A binder for this site on a Basidiomycota peptidylprolyl isomerase has to suit two kinds of chemistry at once. Aromatic and aliphatic side chains offer a greasy surface to bury, while the charged residues and loop backbones around them need polar partners if they are to give up water.

Target sequence: MAKPGNRVSMRYVGKLQNGSVFDSNTKGRPFSFRLGKGEVIKGWDEGVKGMQVGSERRLTCPPHLAYGKTKLPGIPANSTLIFDVKLLEIK

Starting nanobody: QVQLQESGGGLVQAGGSLRLSCAASGRTDSISVTGWFRQAPGTEREFVAAISWSDGSTYYADSVKGRFTISIDKAKNTVYLQMNSLKPEDTAVYYCAAILRSRFGIYRFYWGQGTQVTVSS

Backbone model:
Amino acid sequence: MAKPGNRVSMRYVGKLQNGSVFDSNTKGRPFSFRLGKGEVIKGWDEGVKGMQVGSERRLTCPPHLAYGKTKLPGIPANSTLIFDVKLLEIK
Amino acid sequence: QVQLQESGGGLVQAGGSLRLSCAASGRTDSISVTGWFRQAPGTEREFVAAISWSDGSTYYADSVKGRFTISIDKAKNTVYLQMNSLKPEDTAVYYCAAILRSRFGIYRFYWGQGTQVTVSS
């Protein structure tokens, strides 16, 4: 299962609370990152921990687990972000 | 790819001031937001302040609002944190972070090495 320090490969669909998709990775090269190291939002670093390879989760990331007060292109300030994620591989 | 270099940390008495700098190099044209986070021993890294590269909008944690000011010099690709009225609870390692949008919309964080700020009572 996924632990801090592992490099993980993921599929995902990210949506705003209104259902608009702001990002996805469903084909091609999987999204890869080192878990628990701050490379991604806190909601991912916390929410991917303990996933088994091949499992899927829905991560609901309130602003304090996402980008907080900061407005980004495509992501309004104080957004709750919803991700459907699938763990493909632990390296 | 972006590289971030912090400077300006040090030891200061309570009530004093410091100015931190974060110089960015590499793919600086991709940076959306640069900010400061801090981490005291035994705690989680916490947000301090951020500034948008596009429109200059600023964001502050409540604990520093009114005492800290973030600013940007785009010509030098450098973000500054002016820290006034420092308190012992501001003691931490301060990290510069940049949030870059990839070509597919995902935002990733890039981090500097950190600079120590110690506020003595």

Numbering is sequential along each chain and follows no antibody scheme. The structures and outcomes are all computational: a predicted interface, rather than an assay, decided how each design fared.

At the start, the binder's CDR3 laid I106, Y107 and F109 against the target's hydrophobic residues, while framework E44 and D62 formed salt bridges with target K42 and K69. Every replacement below was made in the binder, and each design was compared with the parent sequence, the best one up to that point.

The first design combined S32N, V33A and R101S, and gave a predicted loss. In CDR1, V33 had rested against target T70 and L72, whereas the shorter alanine only grazed L72. N32 kept a faint contact with target P73, and S101 lost the arginine's marginal contacts. Reduced packing is a plausible cause, though no replacement was isolated.

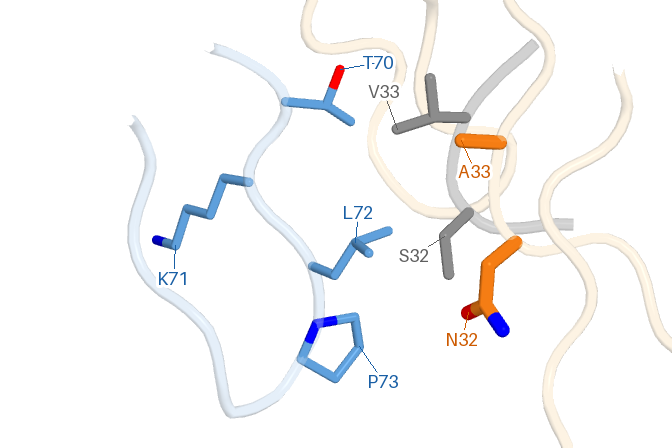
V33A and S32N near target T70, K71, L72 and P73, with old side chains gray, new ones orange and target residues blue. In every panel, a dashed line is a polar contact in that particular model; some don't hold up in repeat predictions, and the text doesn't count them.

V33S, Y59N and R101P together made a poorer predicted binder. Serine at 33 only brushed target T70 and L72, and P101 had no steady contact. In CDR2, N59 traded the tyrosine's packing on target T70 for packing and a hydrogen bond at K69, and binder S102 reached target F31. These additions apparently did not offset the losses.

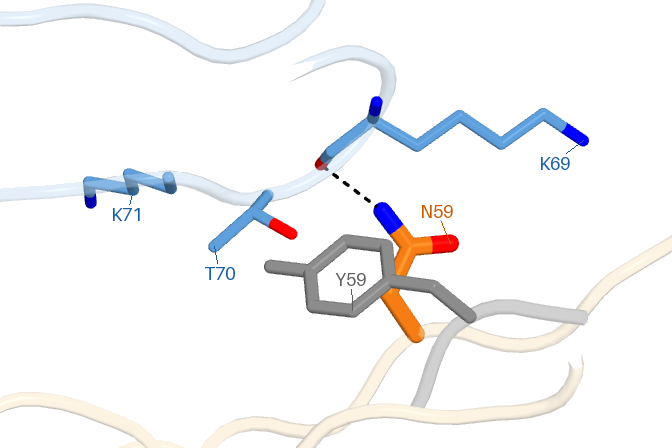
Y59N beside target K69, T70 and K71.

With S32N, V33T and Y107P, predicted affinity was far lower. Y107 had lain against target Y67, L72 and I75, with hydrogen bonds to Y67 and the backbone of P73. The model could not place this variant confidently, so its contacts could not apportion the blame.

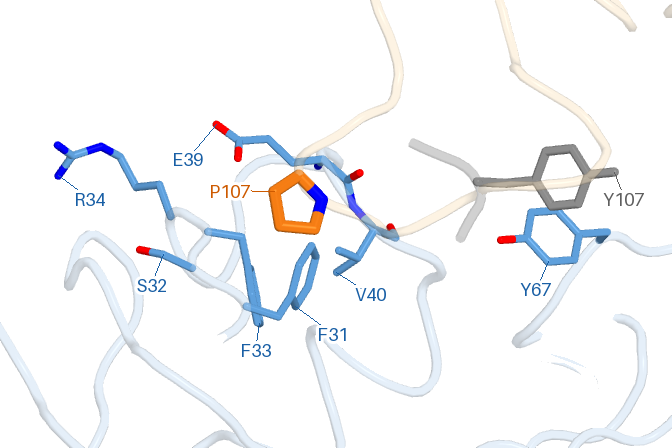
Y107P, laid onto the parent's pose, with target F31, S32, F33, R34, E39, V40 and Y67.

Y107P alone was computed to be strongly unfavorable, again without a reliable pose. This replacement was therefore enough for a large loss. Proline removes the aromatic ring and the backbone NH and restricts the loop's shape, any of which could have mattered.

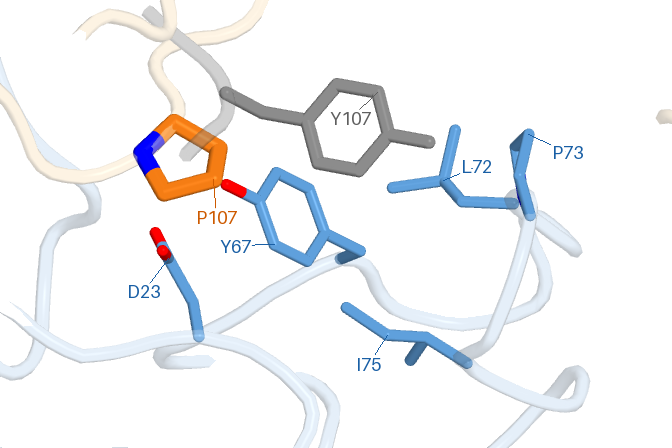
Y107P among target D23, Y67, L72, P73 and I75.

I106V brought a large predicted loss. The isoleucine had packed against target Y12 and F31, with a backbone hydrogen bond to D23, and the variant had no dependable pose. Valine is only one carbon smaller, which suggests that this aromatic pocket needed close filling.

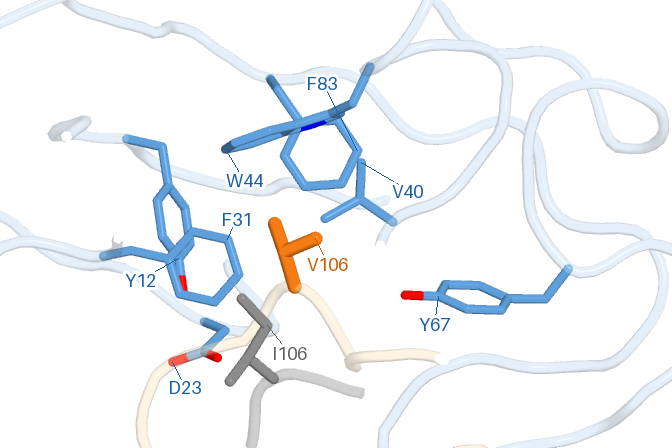
I106V with target Y12, D23, F31, V40, W44, Y67 and F83.

F109V made a much poorer predicted binder. F109 had covered target E39, V40, I41 and Y67 while hydrogen bonding to E39, main chain to main chain. No trustworthy pose emerged with valine, which was probably too short to span that patch.

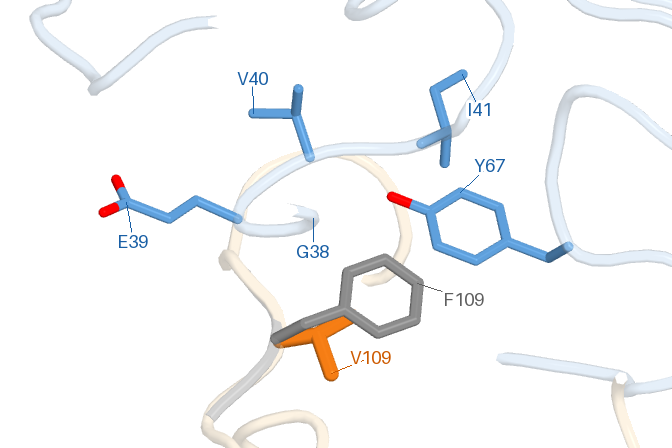
F109V, laid onto the parent's pose, beside target G38, E39, V40, I41 and Y67.

Predicted affinity fell sharply with Y59S, I106Y and R108M. These replaced residues that had touched target T70, Y12 and F31, and the binder's placement became uncertain. Tyrosine may have crowded the pocket that held isoleucine, but the other replacements could also have been responsible.

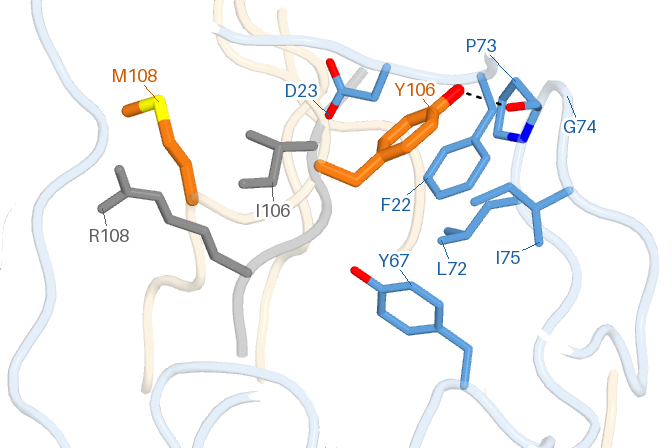
I106Y and R108M with target F22, D23, Y67, L72, P73, G74 and I75.

F104G gave a predicted gain and became the parent sequence. The CDR3 phenylalanine had only skimmed target D23, whereas glycine made a backbone hydrogen bond to target Y12. Glycine allows backbone angles that other residues resist, so it may have let the loop settle closer at little cost in packing.

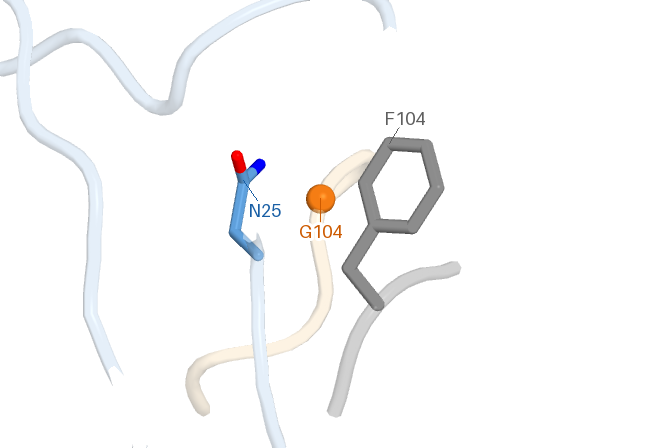
F104G near target N25, with the old binder laid onto the new pose.

In this new parent, Y107P was computed to be highly unfavorable. The tyrosine had still been engaging target Y67, L72, P73 and I75, and proline left no credible pose. A nearby glycine evidently did not compensate.

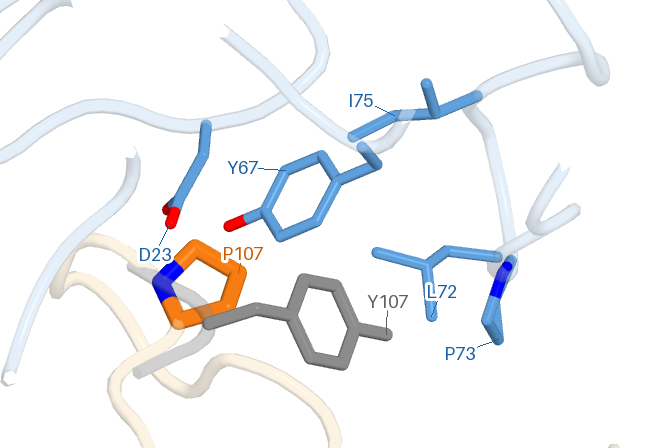
Y107P in the G104 background, with target D23, Y67, L72, P73 and I75.

F109I resulted in a large predicted loss. The model could not settle on a pose once the ring over target V40, I41 and Y67 was gone. Isoleucine is very hydrophobic but, like valine, branches close to the backbone, so shape probably counted for more than greasiness alone.

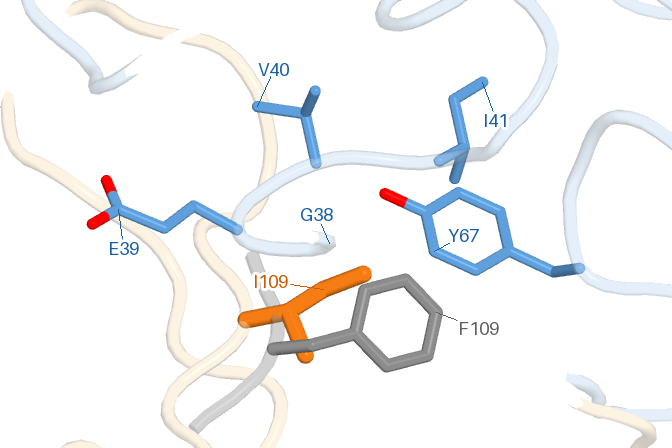
F109I against target G38, E39, V40, I41 and Y67.

Predicted affinity was higher with F109Y, which was carried forward. Tyrosine kept the phenylalanine's packing and its main-chain bond to target E39. Binder I106 exchanged target F83 for V40, while binder R108 lost its contacts with target F31 and S32. The retained ring fitted a preference for aromatics, but these shifts did not clearly explain the gain.

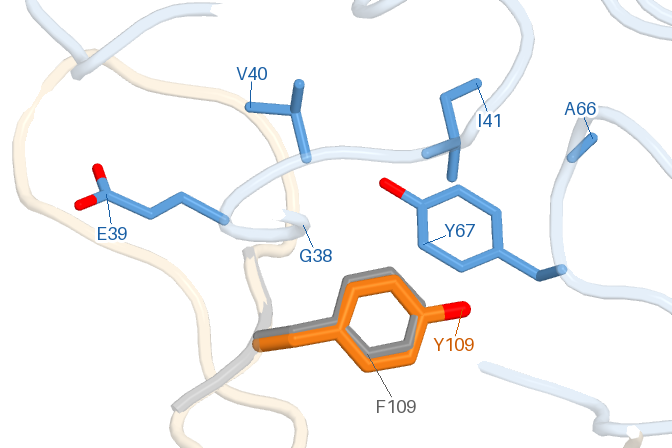
F109Y with target G38, E39, V40, I41, A66 and Y67.

S32Y in CDR1 made a poorer predicted binder. Serine had only brushed target L72 and P73, and tyrosine packed against P73. However, binder R103 now lay near target R29, and repulsion between the positive charges may have contributed.

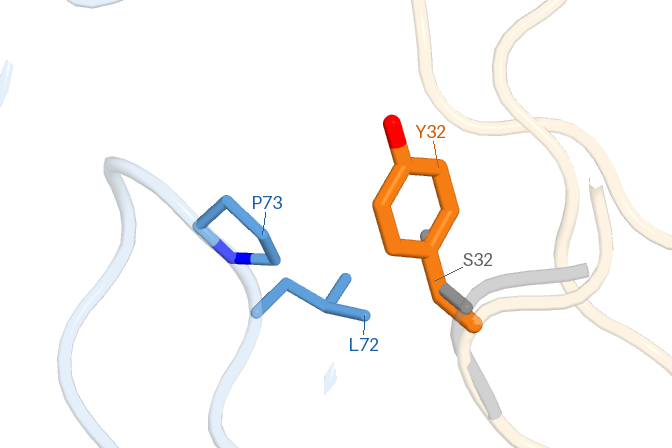
S32Y next to target L72 and P73.

The combination of Y59M, S102G and G105L was computed to be very unfavorable. In the parent, Y59 had lain along target K69, T70 and K71, S102 had grazed target F31, and the G105 backbone had bonded to target Y12. The variant had no reliable pose. Leucine might have obstructed the close approach open to glycine, though it was not tested alone.

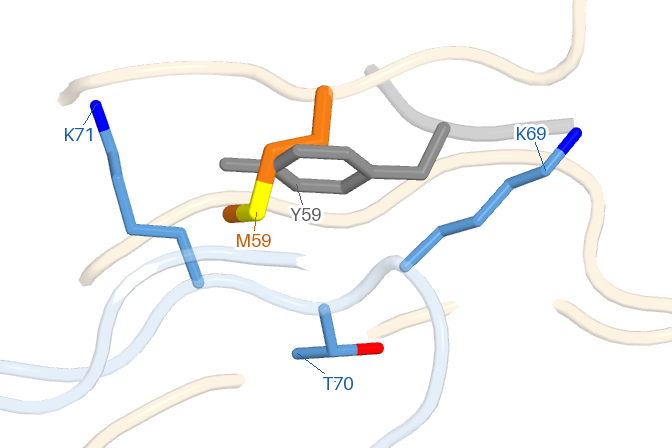
Y59M beside target K69, T70 and K71.

T34I, Y59V and Y109F together produced a predicted gain, giving a new parent sequence. Neither residue at 34 touched the target steadily, V59 kept only the packing on target K69, and F109 made the same contacts as tyrosine. Binder I99 gained packing on target Y67, and S102 on target F31. The loops may have seated better, but no single replacement could be credited.

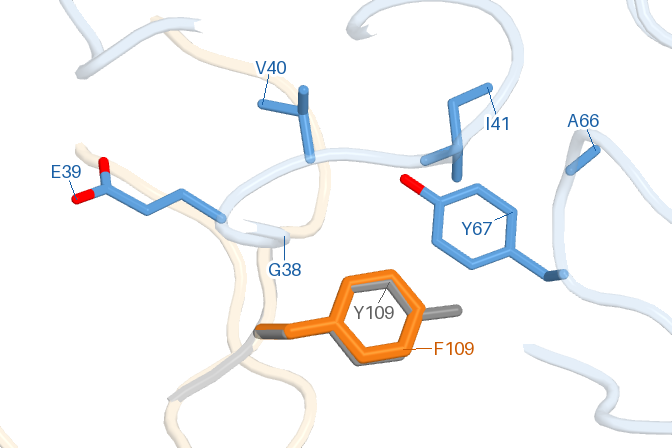
Y109F with target G38, E39, V40, I41, A66 and Y67.

In this background, S32Y gave a predicted loss. The ring again met target P73, and binder Y107 gained a hydrogen bond to that residue's backbone, but S102 lost target F31 and I106 lost target V40. In both S32Y designs, added bulk at the edge seemed to disturb CDR3.

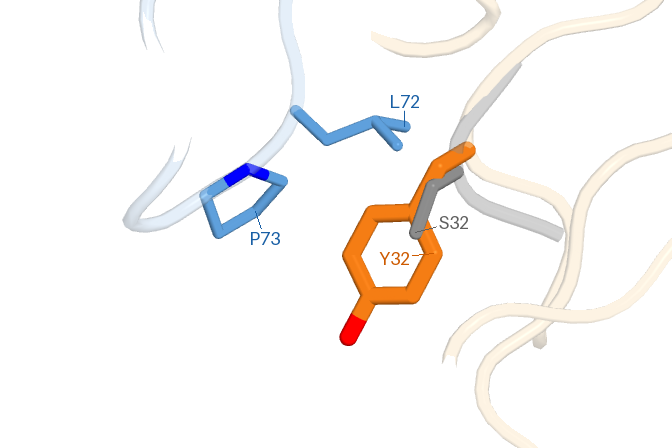
S32Y in the updated parent, beside target L72 and P73.

Predicted affinity was much lower for D55E, V59W and F109W, and no pose could be trusted. D55 had made no steady contact, whereas V59 had touched target K69 and F109 had covered the patch around target I41. Either tryptophan could have been too bulky.

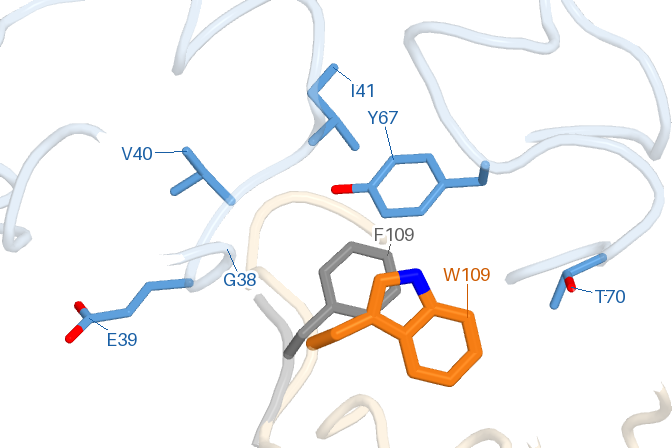
F109W, laid onto the parent's pose, with target G38, E39, V40, I41, Y67 and T70.

Y107P in the same parent led to a large predicted loss. This time a pose was obtained, in which proline kept the backbone hydrogen bond to target Y67 but lost the packing on Y67, L72 and P73. Binder S102 and R108 also lost packing on target F31 and E39, respectively. The backbone bond was apparently no substitute for the ring.

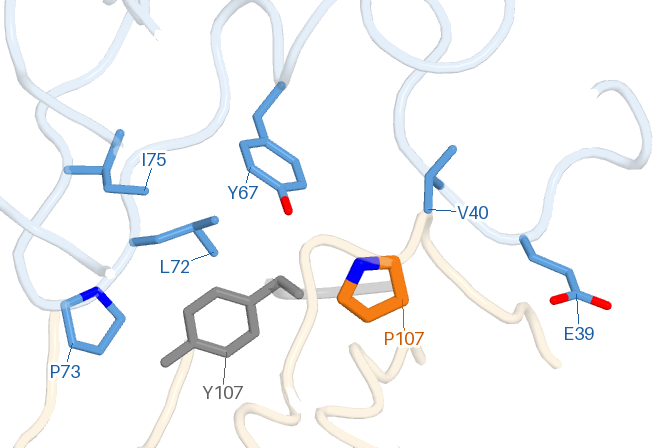
Y107P with target E39, V40, Y67, L72, P73 and I75.

The best design overall differed from the start by T34I, Y59V and F104G, with position 109 back at phenylalanine. It was a far better predicted binder than the starting nanobody, and its interface was modelled with confidence.

Final sequence: QVQLQESGGGLVQAGGSLRLSCAASGRTDSISVIGWFRQAPGTEREFVAAISWSDGSTVYADSVKGRFTISIDKAKNTVYLQMNSLKPEDTAVYYCAAILRSRGGIYRFYWGQGTQVTVSS

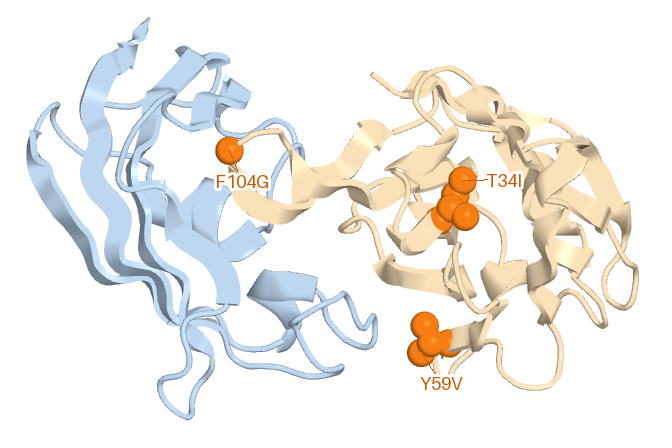
The final complex, with the target pale blue, the binder pale orange and side chains that differ from the start as orange spheres.

For this target, the predictions favored a closely fitted hydrophobic CDR3: isoleucine at 106 against target Y12, F31, V40 and W44, tyrosine at 107 against Y67, L72 and P73, and phenylalanine or tyrosine at 109 over E39, V40, I41 and Y67. Glycine was favored at 104, and in the best design G104 and G105 made backbone hydrogen bonds to target N25 and Y12. That design also kept V33 against target T70 and L72, and paired binder E44, D62, R101 and R108 with target K42, K69, D23 and E39, although the value of these contacts was not tested singly.

The predictions argued against valine at 106, proline at 107, valine or isoleucine at 109, and tyrosine at 32. Shrinking position 33, or enlarging 105, 106 or 109 with leucine, tyrosine or tryptophan respectively, was also disfavored, but only in combination with other replacements.